Engineer: The target is a DJ-1/PfpI domain-containing protein from Desulfobacterales, possibly just one domain of it.

Target sequence: MTINTGIFIYNEVEVLDFAGPFEVFTTASRVKSRQTKNTQPFFNVFTIGEKKEVIRARGGLSIIPEYGVNGHPAIDLLIIPGGVVTAAGISAGIDMSLYLVSRLADSKLALDTARQMEYNWKQNP

Starting minibinder sequence: EEIIEEVEKKGGSLRFFKFGDNYFLIIRLKNVIVLQSFPPEYLEVVKKVALKKLDLEADDDDDDDDDDDDDDESYKFVNRLMNIFKRIVN

Structure prediction before any mutation:
Amino acid sequence: MTINTGIFIYNEVEVLDFAGPFEVFTTASRVKSRQTKNTQPFFNVFTIGEKKEVIRARGGLSIIPEYGVNGHPAIDLLIIPGGVVTAAGISAGIDMSLYLVSRLADSKLALDTARQMEYNWKQNP
Amino acid sequence: EEIIEEVEKKGGSLRFFKFGDNYFLIIRLKNVIVLQSFPPEYLEVVKKVALKKLDLEADDDDDDDDDDDDDDESYKFVNRLMNIFKRIVN
């Protein structure tokens, strides 16, 4: 089973608001593939913009979304980063993404993913 | 994590969480799960827009002109994001 995971990006999005979830779901997929020897990724992760045109994230980082709102694969999970991340909240997107991994796969994969990322996951949601 | 509010309707469900200092909205719409993060000051606007756009409120006396409700920039931003997400999942 493959979970198609789209991450919406837009001009002035915070870098970690989209990059955190991106890293979690891609890392979870690599860990799962290694553990099961299955080449089909558990999370098929891609970025979506309003159009398939470059966007400028906050701070000036240029990113080309893989798809516009039309033409993307069917979506099972859509991440919409919408917050300004403070120093106290910079990791909340990662913690919540790991929570979703635990719910959509299992707790072991979420823990193994956090370990692979060397991330101190706050598991008490 | 703290569940702030949960709404279930015929078209889908909304669940609002507080996780650390950030707020999250999980929308279940048919076969799609949507996760949206937003800063705390946006909570009331996100609730209003999400409920209206997803038809999660019973409304006998409907006025669906959202120009009447809000003219601030945060409402326009959230409304634009919600319209875009609906285009993506449909």
């Amino acid at each position: 089973m493959t979970i198609n995971t789209g991450i919406f990006i837009y001009n002035e999005v915070e870098v970690l608001d989209f990059a955190g979830p991106f890293e979690v779901f891609t890392t979870a997929s690599r860990v799962k593939s290694r553990q099961t020897k299955n080449t089909q990724p558990f999370f098929n992760v891609f970025t979506i913009g309003e159009k398939k045109e470059v966007i400028r994230a906050r701070g000036g980082l240029s990113i080309i979304p893989e798809y516009g709102v039309n033409g993307h694969p069917a979506i099972d999970l859509l991440i919409i980063p919408g917050g300004v991340v403070t120093a106290a909240g910079i990791s909340a997107g990662i913690d919540m993404s790991l929570y979703l991994v635990s719910r959509l796969a299992d707790s072991k994969l979420a823990l193994d993913t956090a370990r692979q990322m060397e991330y101190n996951w706050k598991q008490n949601p | 994590e703290e569940i702030i509010e949960e709404v279930e309707k015929k078209g889908g469900s909304l669940r609002f969480f507080k996780f650390g200092d950030n707020y999250f909205l999980i929308i279940r719409l048919k076969n799609v799960i949507v996760l949206q993060s937003f800063p705390p000051e946006y909570l009331e606007v996100v609730k209003k827009v999400a409920l209206k756009k997803l038809d999660l409120e019973a409304d006998d006396d409907d006025d669906d002109d959202d120009d009447d409700d809000d003219d601030d920039e945060s409402y326009k931003f959230v409304n634009r994001l919600m319209n875009i997400f609906k285009r993506i999942v449909n």

Analyst: All structures here, and every shift in binding, are computed predictions that no measurement has confirmed.

Engineer: What does Gln36Asn do, in the binder's fourth strand?

Analyst: Predicted binding is about the same, so the starting design stays. Gln36 rests against the target's Ile80, whereas the shorter asparagine only grazes Ile80 and Gly82. The binder also loses some contacts elsewhere, including Arg80's salt bridge to the target's Glu50. Trading one polar amide for another seems to matter little here.

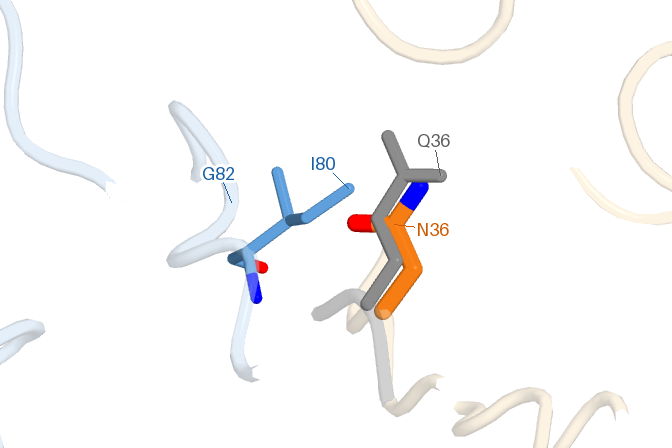
Gln36Asn beside the target's Ile80 and Gly82, with the old side chain in gray, the new one in orange and target residues in blue. Throughout, dashed lines are the polar contacts of just the one model drawn; the text follows the consensus of the predictions, so the two can differ.

Engineer: And Phe38Trp, farther along that strand?

Analyst: It makes no real difference to predicted binding and is not kept. Phe38 only brushes the target's Gly82 and Gly83. The larger tryptophan settles against Gly83, as does the binder's Phe77, but its Pro39 loses that same contact. The gains and the loss may simply cancel.

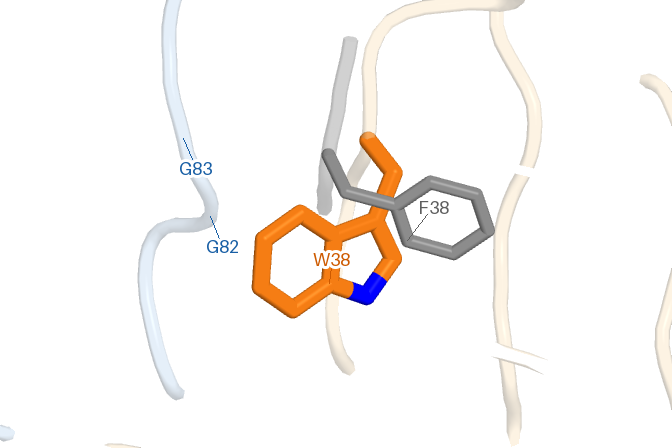
Phe38Trp with the target's Gly82 and Gly83.

Engineer: What about Gln36Leu?

Analyst: Predicted binding is much stronger, and this becomes the best design so far. Leucine lies against the target's Ile80, just as glutamine does, so the partner is unchanged while the chemistry differs. Covering a hydrophobic side chain with an amide means stripping water from a polar group. Leucine avoids that cost, which probably explains its advantage over both glutamine and asparagine.

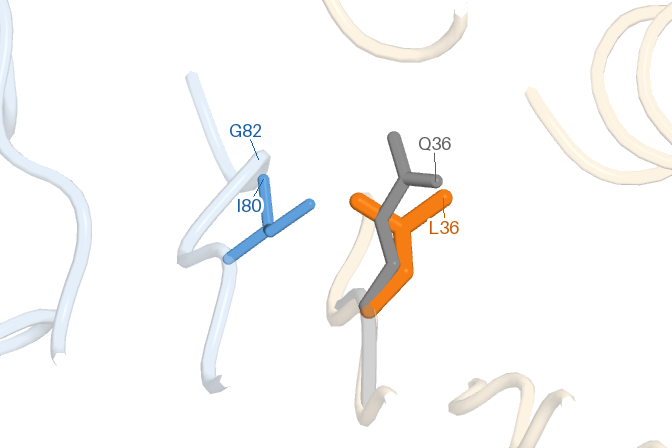
Gln36Leu next to the target's Ile80 and Gly82.

Engineer: From that design, how does Leu36Arg fare?

Analyst: It comes out far behind in the prediction, so leucine stays. With arginine replacing the side chain that covers the target's Ile80, the binder has no reliable modelled position, and I can't describe new contacts. A long, charged side chain is presumably hard to bury against this nonpolar spot.

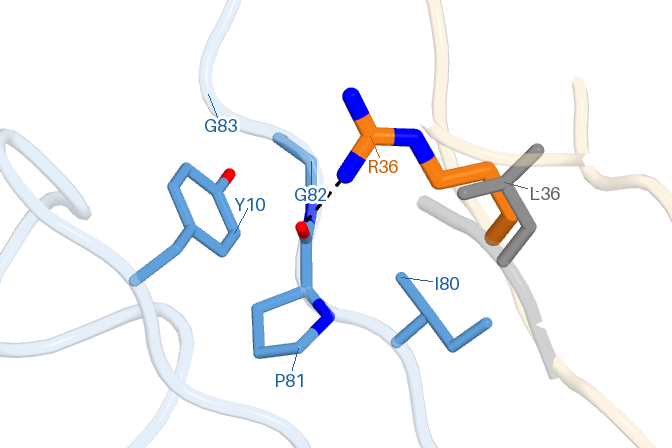
Leu36Arg amid the target's Tyr10, Ile80, Pro81, Gly82 and Gly83.

Engineer: What happens with Pro39Thr, just past the end of the strand?

Analyst: The change is predicted to diminish binding and is dropped. Pro39 sits against the target's Gly83. Threonine instead touches the target's Val84 and hydrogen-bonds to its backbone. That new bond doesn't make up for losing proline, whose ring may hold the binder's backbone in a shape suited to this target loop.

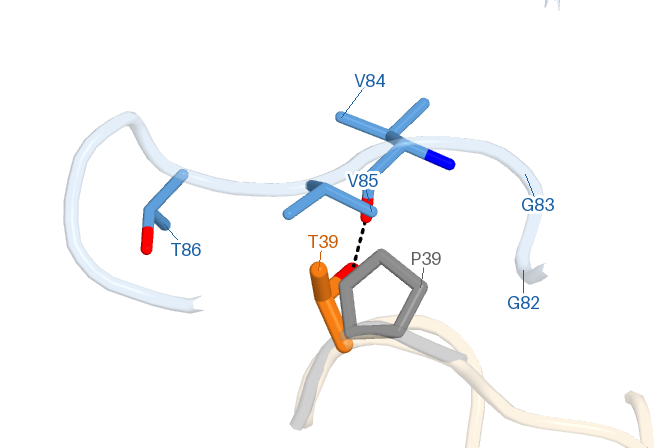
Pro39Thr along the target's loop from Gly82 to Thr86.

Engineer: How about Phe77Gly/Ile88Val, both in the binder's second helix?

Analyst: Predicted binding is weaker, and neither change is kept. Phe77 contacts the target's Tyr10 and Gly82, while glycine merely skims Val84. Ile88 reaches the target's Phe8, Ile48, Val69 and Leu78. Valine retains Leu78 and a backbone hydrogen bond to the target's His72, which it also leans on, but loses the rest. The binder's Phe85 leaves the target's Ile80 too. Less hydrophobic coverage is a plausible cause, and glycine can loosen a helix, but I can't separate the two changes.

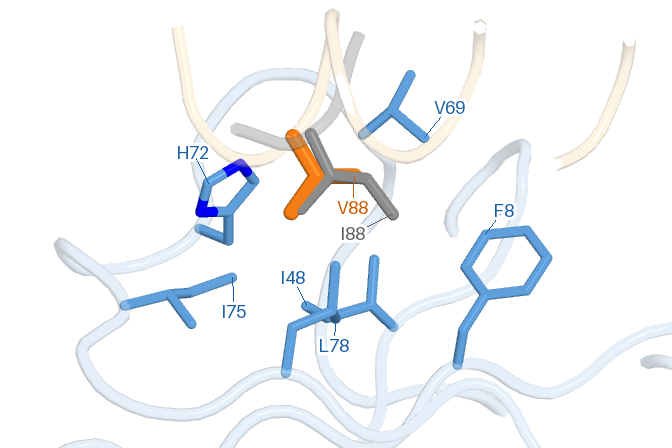
Ile88Val among the target's Phe8, Ile48, Val69, His72, Ile75 and Leu78.

Engineer: What does Pro39Ala give?

Analyst: It comes out behind in the prediction, so proline remains. Like threonine, alanine trades the target's Gly83 for Val84, which the binder's Tyr42 now touches as well. A polar and a nonpolar replacement both fall short, suggesting that proline's shape or rigidity is what counts.

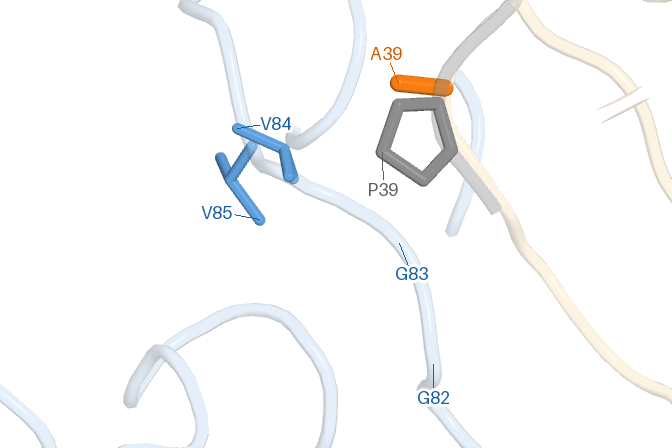
Pro39Ala near the target's Gly82, Gly83, Val84 and Val85.

Engineer: And Leu36Glu?

Analyst: Predicted binding is far weaker, and leucine stays again. As with arginine, the binder's placement is too uncertain to show what replaces leucine's contact with the target's Ile80. Since opposite charges both do badly, the likely problem is burying a charge of either sign there.

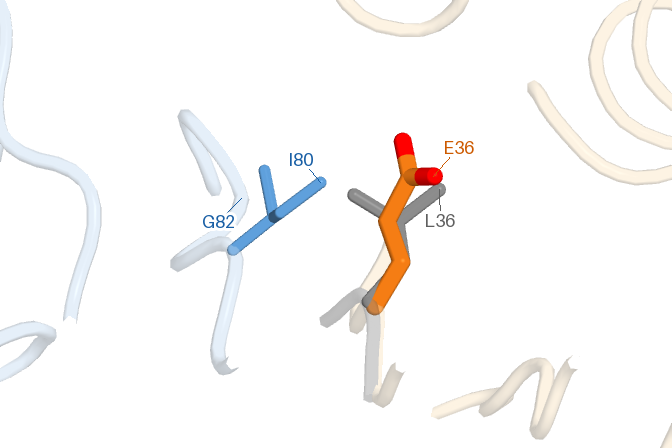
Leu36Glu beside the target's Ile80 and Gly82.

Engineer: What about Phe17His, in the binder's second strand?

Analyst: The prediction is essentially level, so the best design so far stands. Phe17 lies against Met96 and Tyr99 on a target helix, while the smaller, more polar histidine makes only glancing contact with Tyr99. That this costs so little suggests the phenylalanine is not an essential anchor.

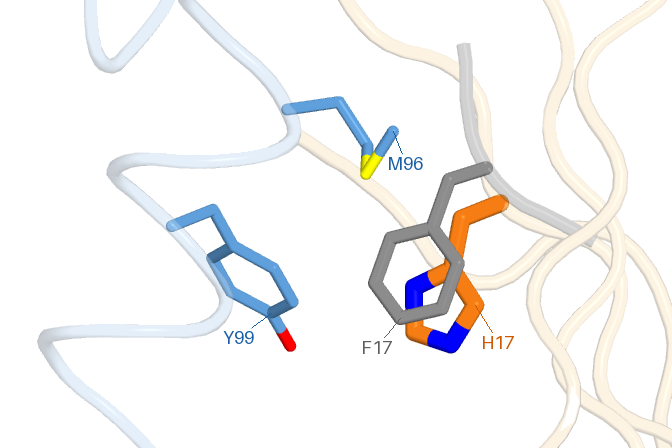
Phe17His with the target's Met96 and Tyr99.

Engineer: How does Phe17Tyr/Phe19Gln do, on that same strand?

Analyst: The pair is predicted to boost binding, and both changes carry forward. Tyr17 keeps the ring's contacts with the target's Met96 and Tyr99 and adds a hydrogen bond to Tyr99. Phe19 touches the target's Asp95, Met96 and Tyr99. Gln19 instead meets Ala92 and Asp95, hydrogen-bonding to Asp95 and to the backbone of the target's Lys122. Polar groups may suit this area because they find partners, though neither change can be credited alone.

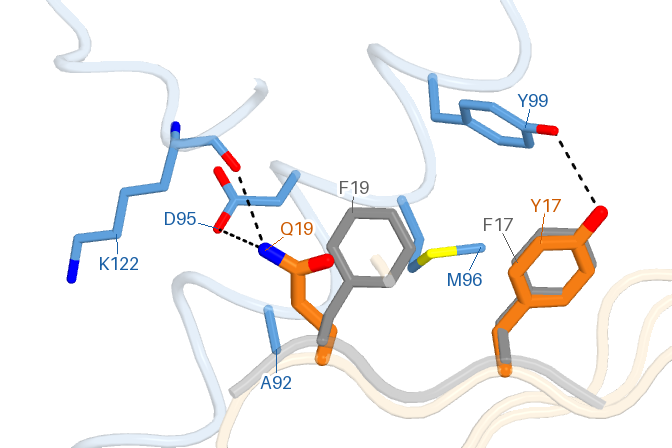
Phe17Tyr/Phe19Gln with the target's Ala92, Asp95, Met96, Tyr99 and Lys122.

Engineer: What is the effect of Phe38Tyr?

Analyst: Predicted binding hardly moves, and phenylalanine is retained. In the best design so far, Phe38 forms a backbone hydrogen bond with the target's Gly83, whereas tyrosine just brushes Gly82 and Val84. The binder's Phe24 and Ser37 gain contacts with the target's helix while its Tyr17 and Gln19 lose some, with no evident net benefit.

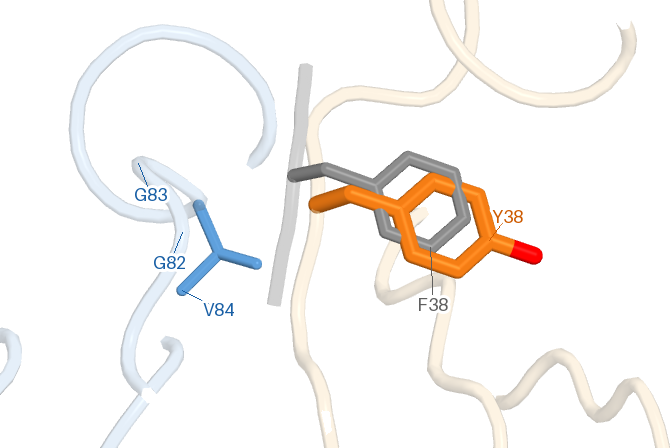
Phe38Tyr near the target's Gly82, Gly83 and Val84.

Engineer: And Lys52Ile, in the binder's first helix?

Analyst: This variant comes out about even in the prediction and is not adopted. Neither side chain makes lasting contact with the target, which fits that result. The binder's Arg15 no longer sits near the target's like-charged Arg103, but that brings no apparent advantage.

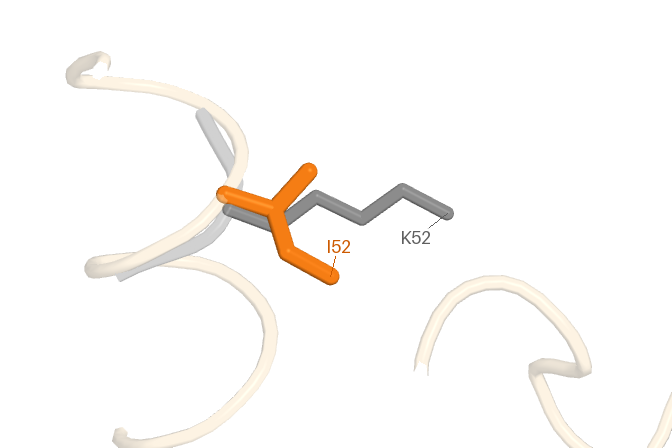
Lys52Ile, with no target residue close enough to be drawn.

Engineer: What does Phe24Met do, in the binder's third strand?

Analyst: It is predicted to diminish binding sharply, so Phe24 stays. The ring lies across Ala92, Gly93 and Met96 of the target's helix, and with methionine no dependable arrangement of the complex emerges. Alanine and glycine leave a shallow surface that a broad, flat ring can cover. Methionine is hydrophobic too, but probably too slender and flexible for the job.

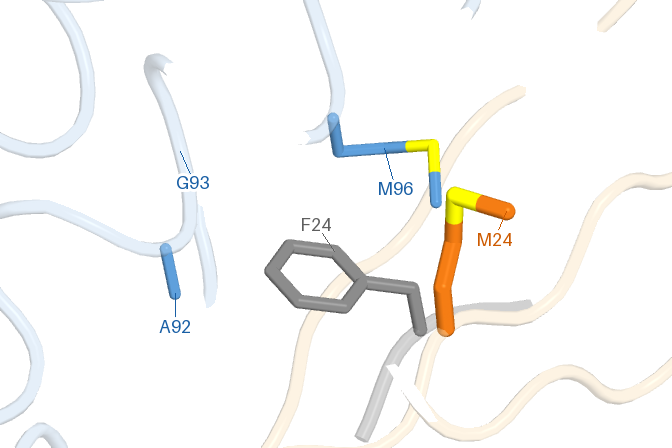
Phe24Met facing the target's Ala92, Gly93 and Met96.

Engineer: How about Phe38His?

Analyst: Predicted binding is roughly unchanged, and the change is left out. Like tyrosine, histidine loses the backbone bond to the target's Gly83 and only lightly touches Gly82 and Val84, while the binder's Tyr17 and Gln19 again shed contacts. With tryptophan, tyrosine and histidine all level with phenylalanine, the choice of ring seems unimportant here.

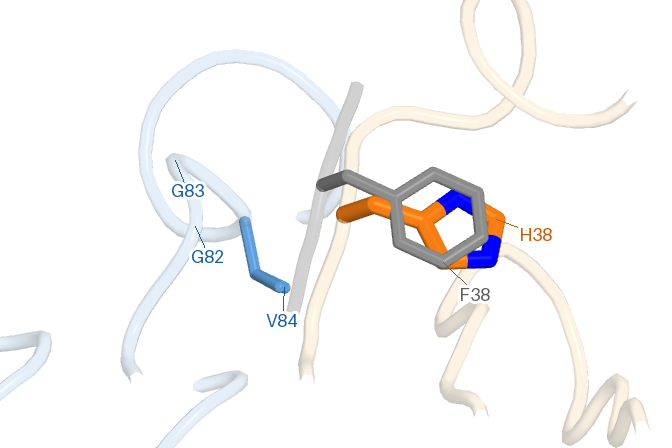
Phe38His alongside the target's Gly82, Gly83 and Val84.

Engineer: What happens with Glu1Met, at the binder's N-terminus?

Analyst: It comes out ahead in the prediction and joins the best design so far. Glu1 rests on the target's Tyr99, whereas methionine lies against Met96. The binder's Ile26 also gains contact with Met96, its Val32 meets the target's Asp76, and its Arg15 is no longer close to the target's Arg103. Replacing a charge with a nonpolar chain plausibly extends the hydrophobic cluster around Met96.

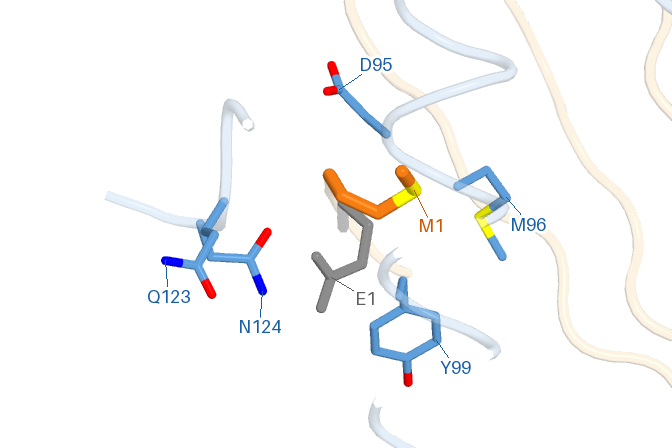
Glu1Met among the target's Asp95, Met96, Tyr99, Gln123 and Asn124.

Engineer: And Arg28Phe/Val49Arg, in the binder's third strand and first helix?

Analyst: Predicted binding is stronger, so both changes are kept. Arg28 has no consistent target contact, but Phe28 lies against the target's Arg103, and aromatic rings often pair well with arginine. Position 49 makes no lasting contact with either side chain. That makes Phe28 the more obvious explanation, though no variant isolates it.

Elsewhere, the binder's Met1 gains the target's Ala92, and its Arg15 hydrogen-bonds to the target's Tyr99 while again approaching Arg103. The binder's Tyr17 and Gln19 lose their hydrogen bonds to Tyr99 and Asp95, so those bonds appear dispensable.

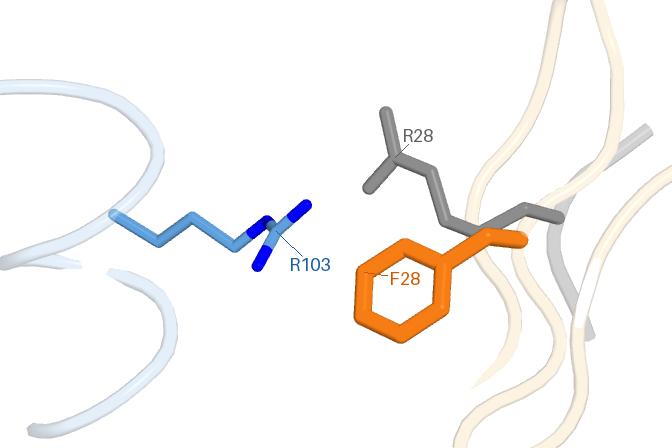
Arg28Phe with the target's Arg103.

Engineer: What about Ile33Leu, in the binder's fourth strand?

Analyst: That variant falls behind in the prediction, so isoleucine stays. Both residues form backbone hydrogen bonds with the target's Asp76 and Leu78 and touch its Leu77, so the local contacts don't explain the drop. Farther away, the binder's Met1 and Tyr17 gain contacts, while Met1, Arg15 and Asp21 lose others. Isoleucine, branched close to the backbone, generally favors strands more than leucine does, which may matter here.

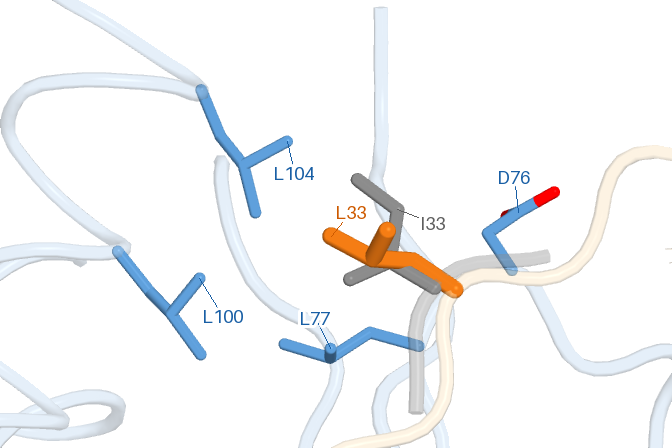
Ile33Leu near the target's Asp76, Leu77, Leu100 and Leu104.

Engineer: Which design is best overall?

Analyst: The one carrying Glu1Met/Phe17Tyr/Phe19Gln/Arg28Phe/Gln36Leu/Val49Arg. Its predicted binding is much stronger than the starting design's, and its interface is modelled with confidence.

Final sequence: MEIIEEVEKKGGSLRFYKQGDNYFLIIFLKNVIVLLSFPPEYLEVVKKRALKKLDLEADDDDDDDDDDDDDDESYKFVNRLMNIFKRIVN

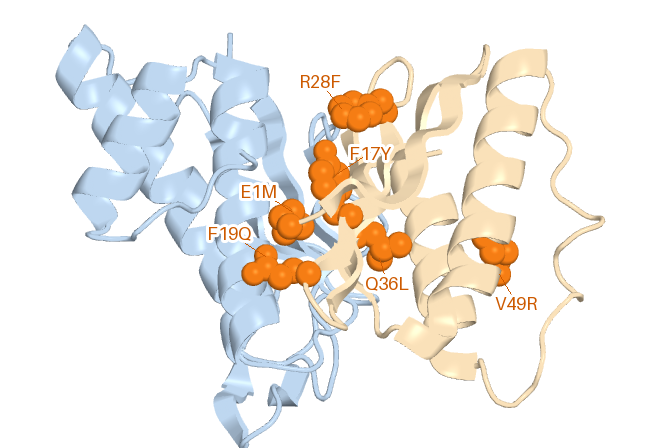
The whole final complex, with the target in pale blue, the binder in pale orange and the side chains that differ from the start as orange spheres.

Engineer: So what does this target want from a binder?

Analyst: The predictions favor a binder strand, residues 33 to 38, that pairs backbone to backbone with the target between Asp76 and Gly83. It works best with nonpolar side chains: isoleucine at 33, Val34 and Leu35 on the target's hydrophobic surface, and especially leucine at 36 against the target's Ile80. Position 38 accepts various rings, while 39 prefers proline.

Against the target's helix, they favor a flat aromatic ring at binder position 24, over Ala92, Gly93 and Met96, with the binder's Met1 and Ile26 adding hydrophobic cover. The binder's Tyr17 with Gln19, and Phe28 with Arg49, are supported only as pairs. Its second helix supplies bulky nonpolar residues, Phe77, Leu81, Ile84, Phe85 and Ile88, over the target's Phe8, Tyr10, Val69, Leu78 and Ile80.

The predictions disfavor a charge at binder position 36 and methionine at 24 most strongly. They also argue against leucine at 33, threonine or alanine at 39, and shrinking 77 and 88 together.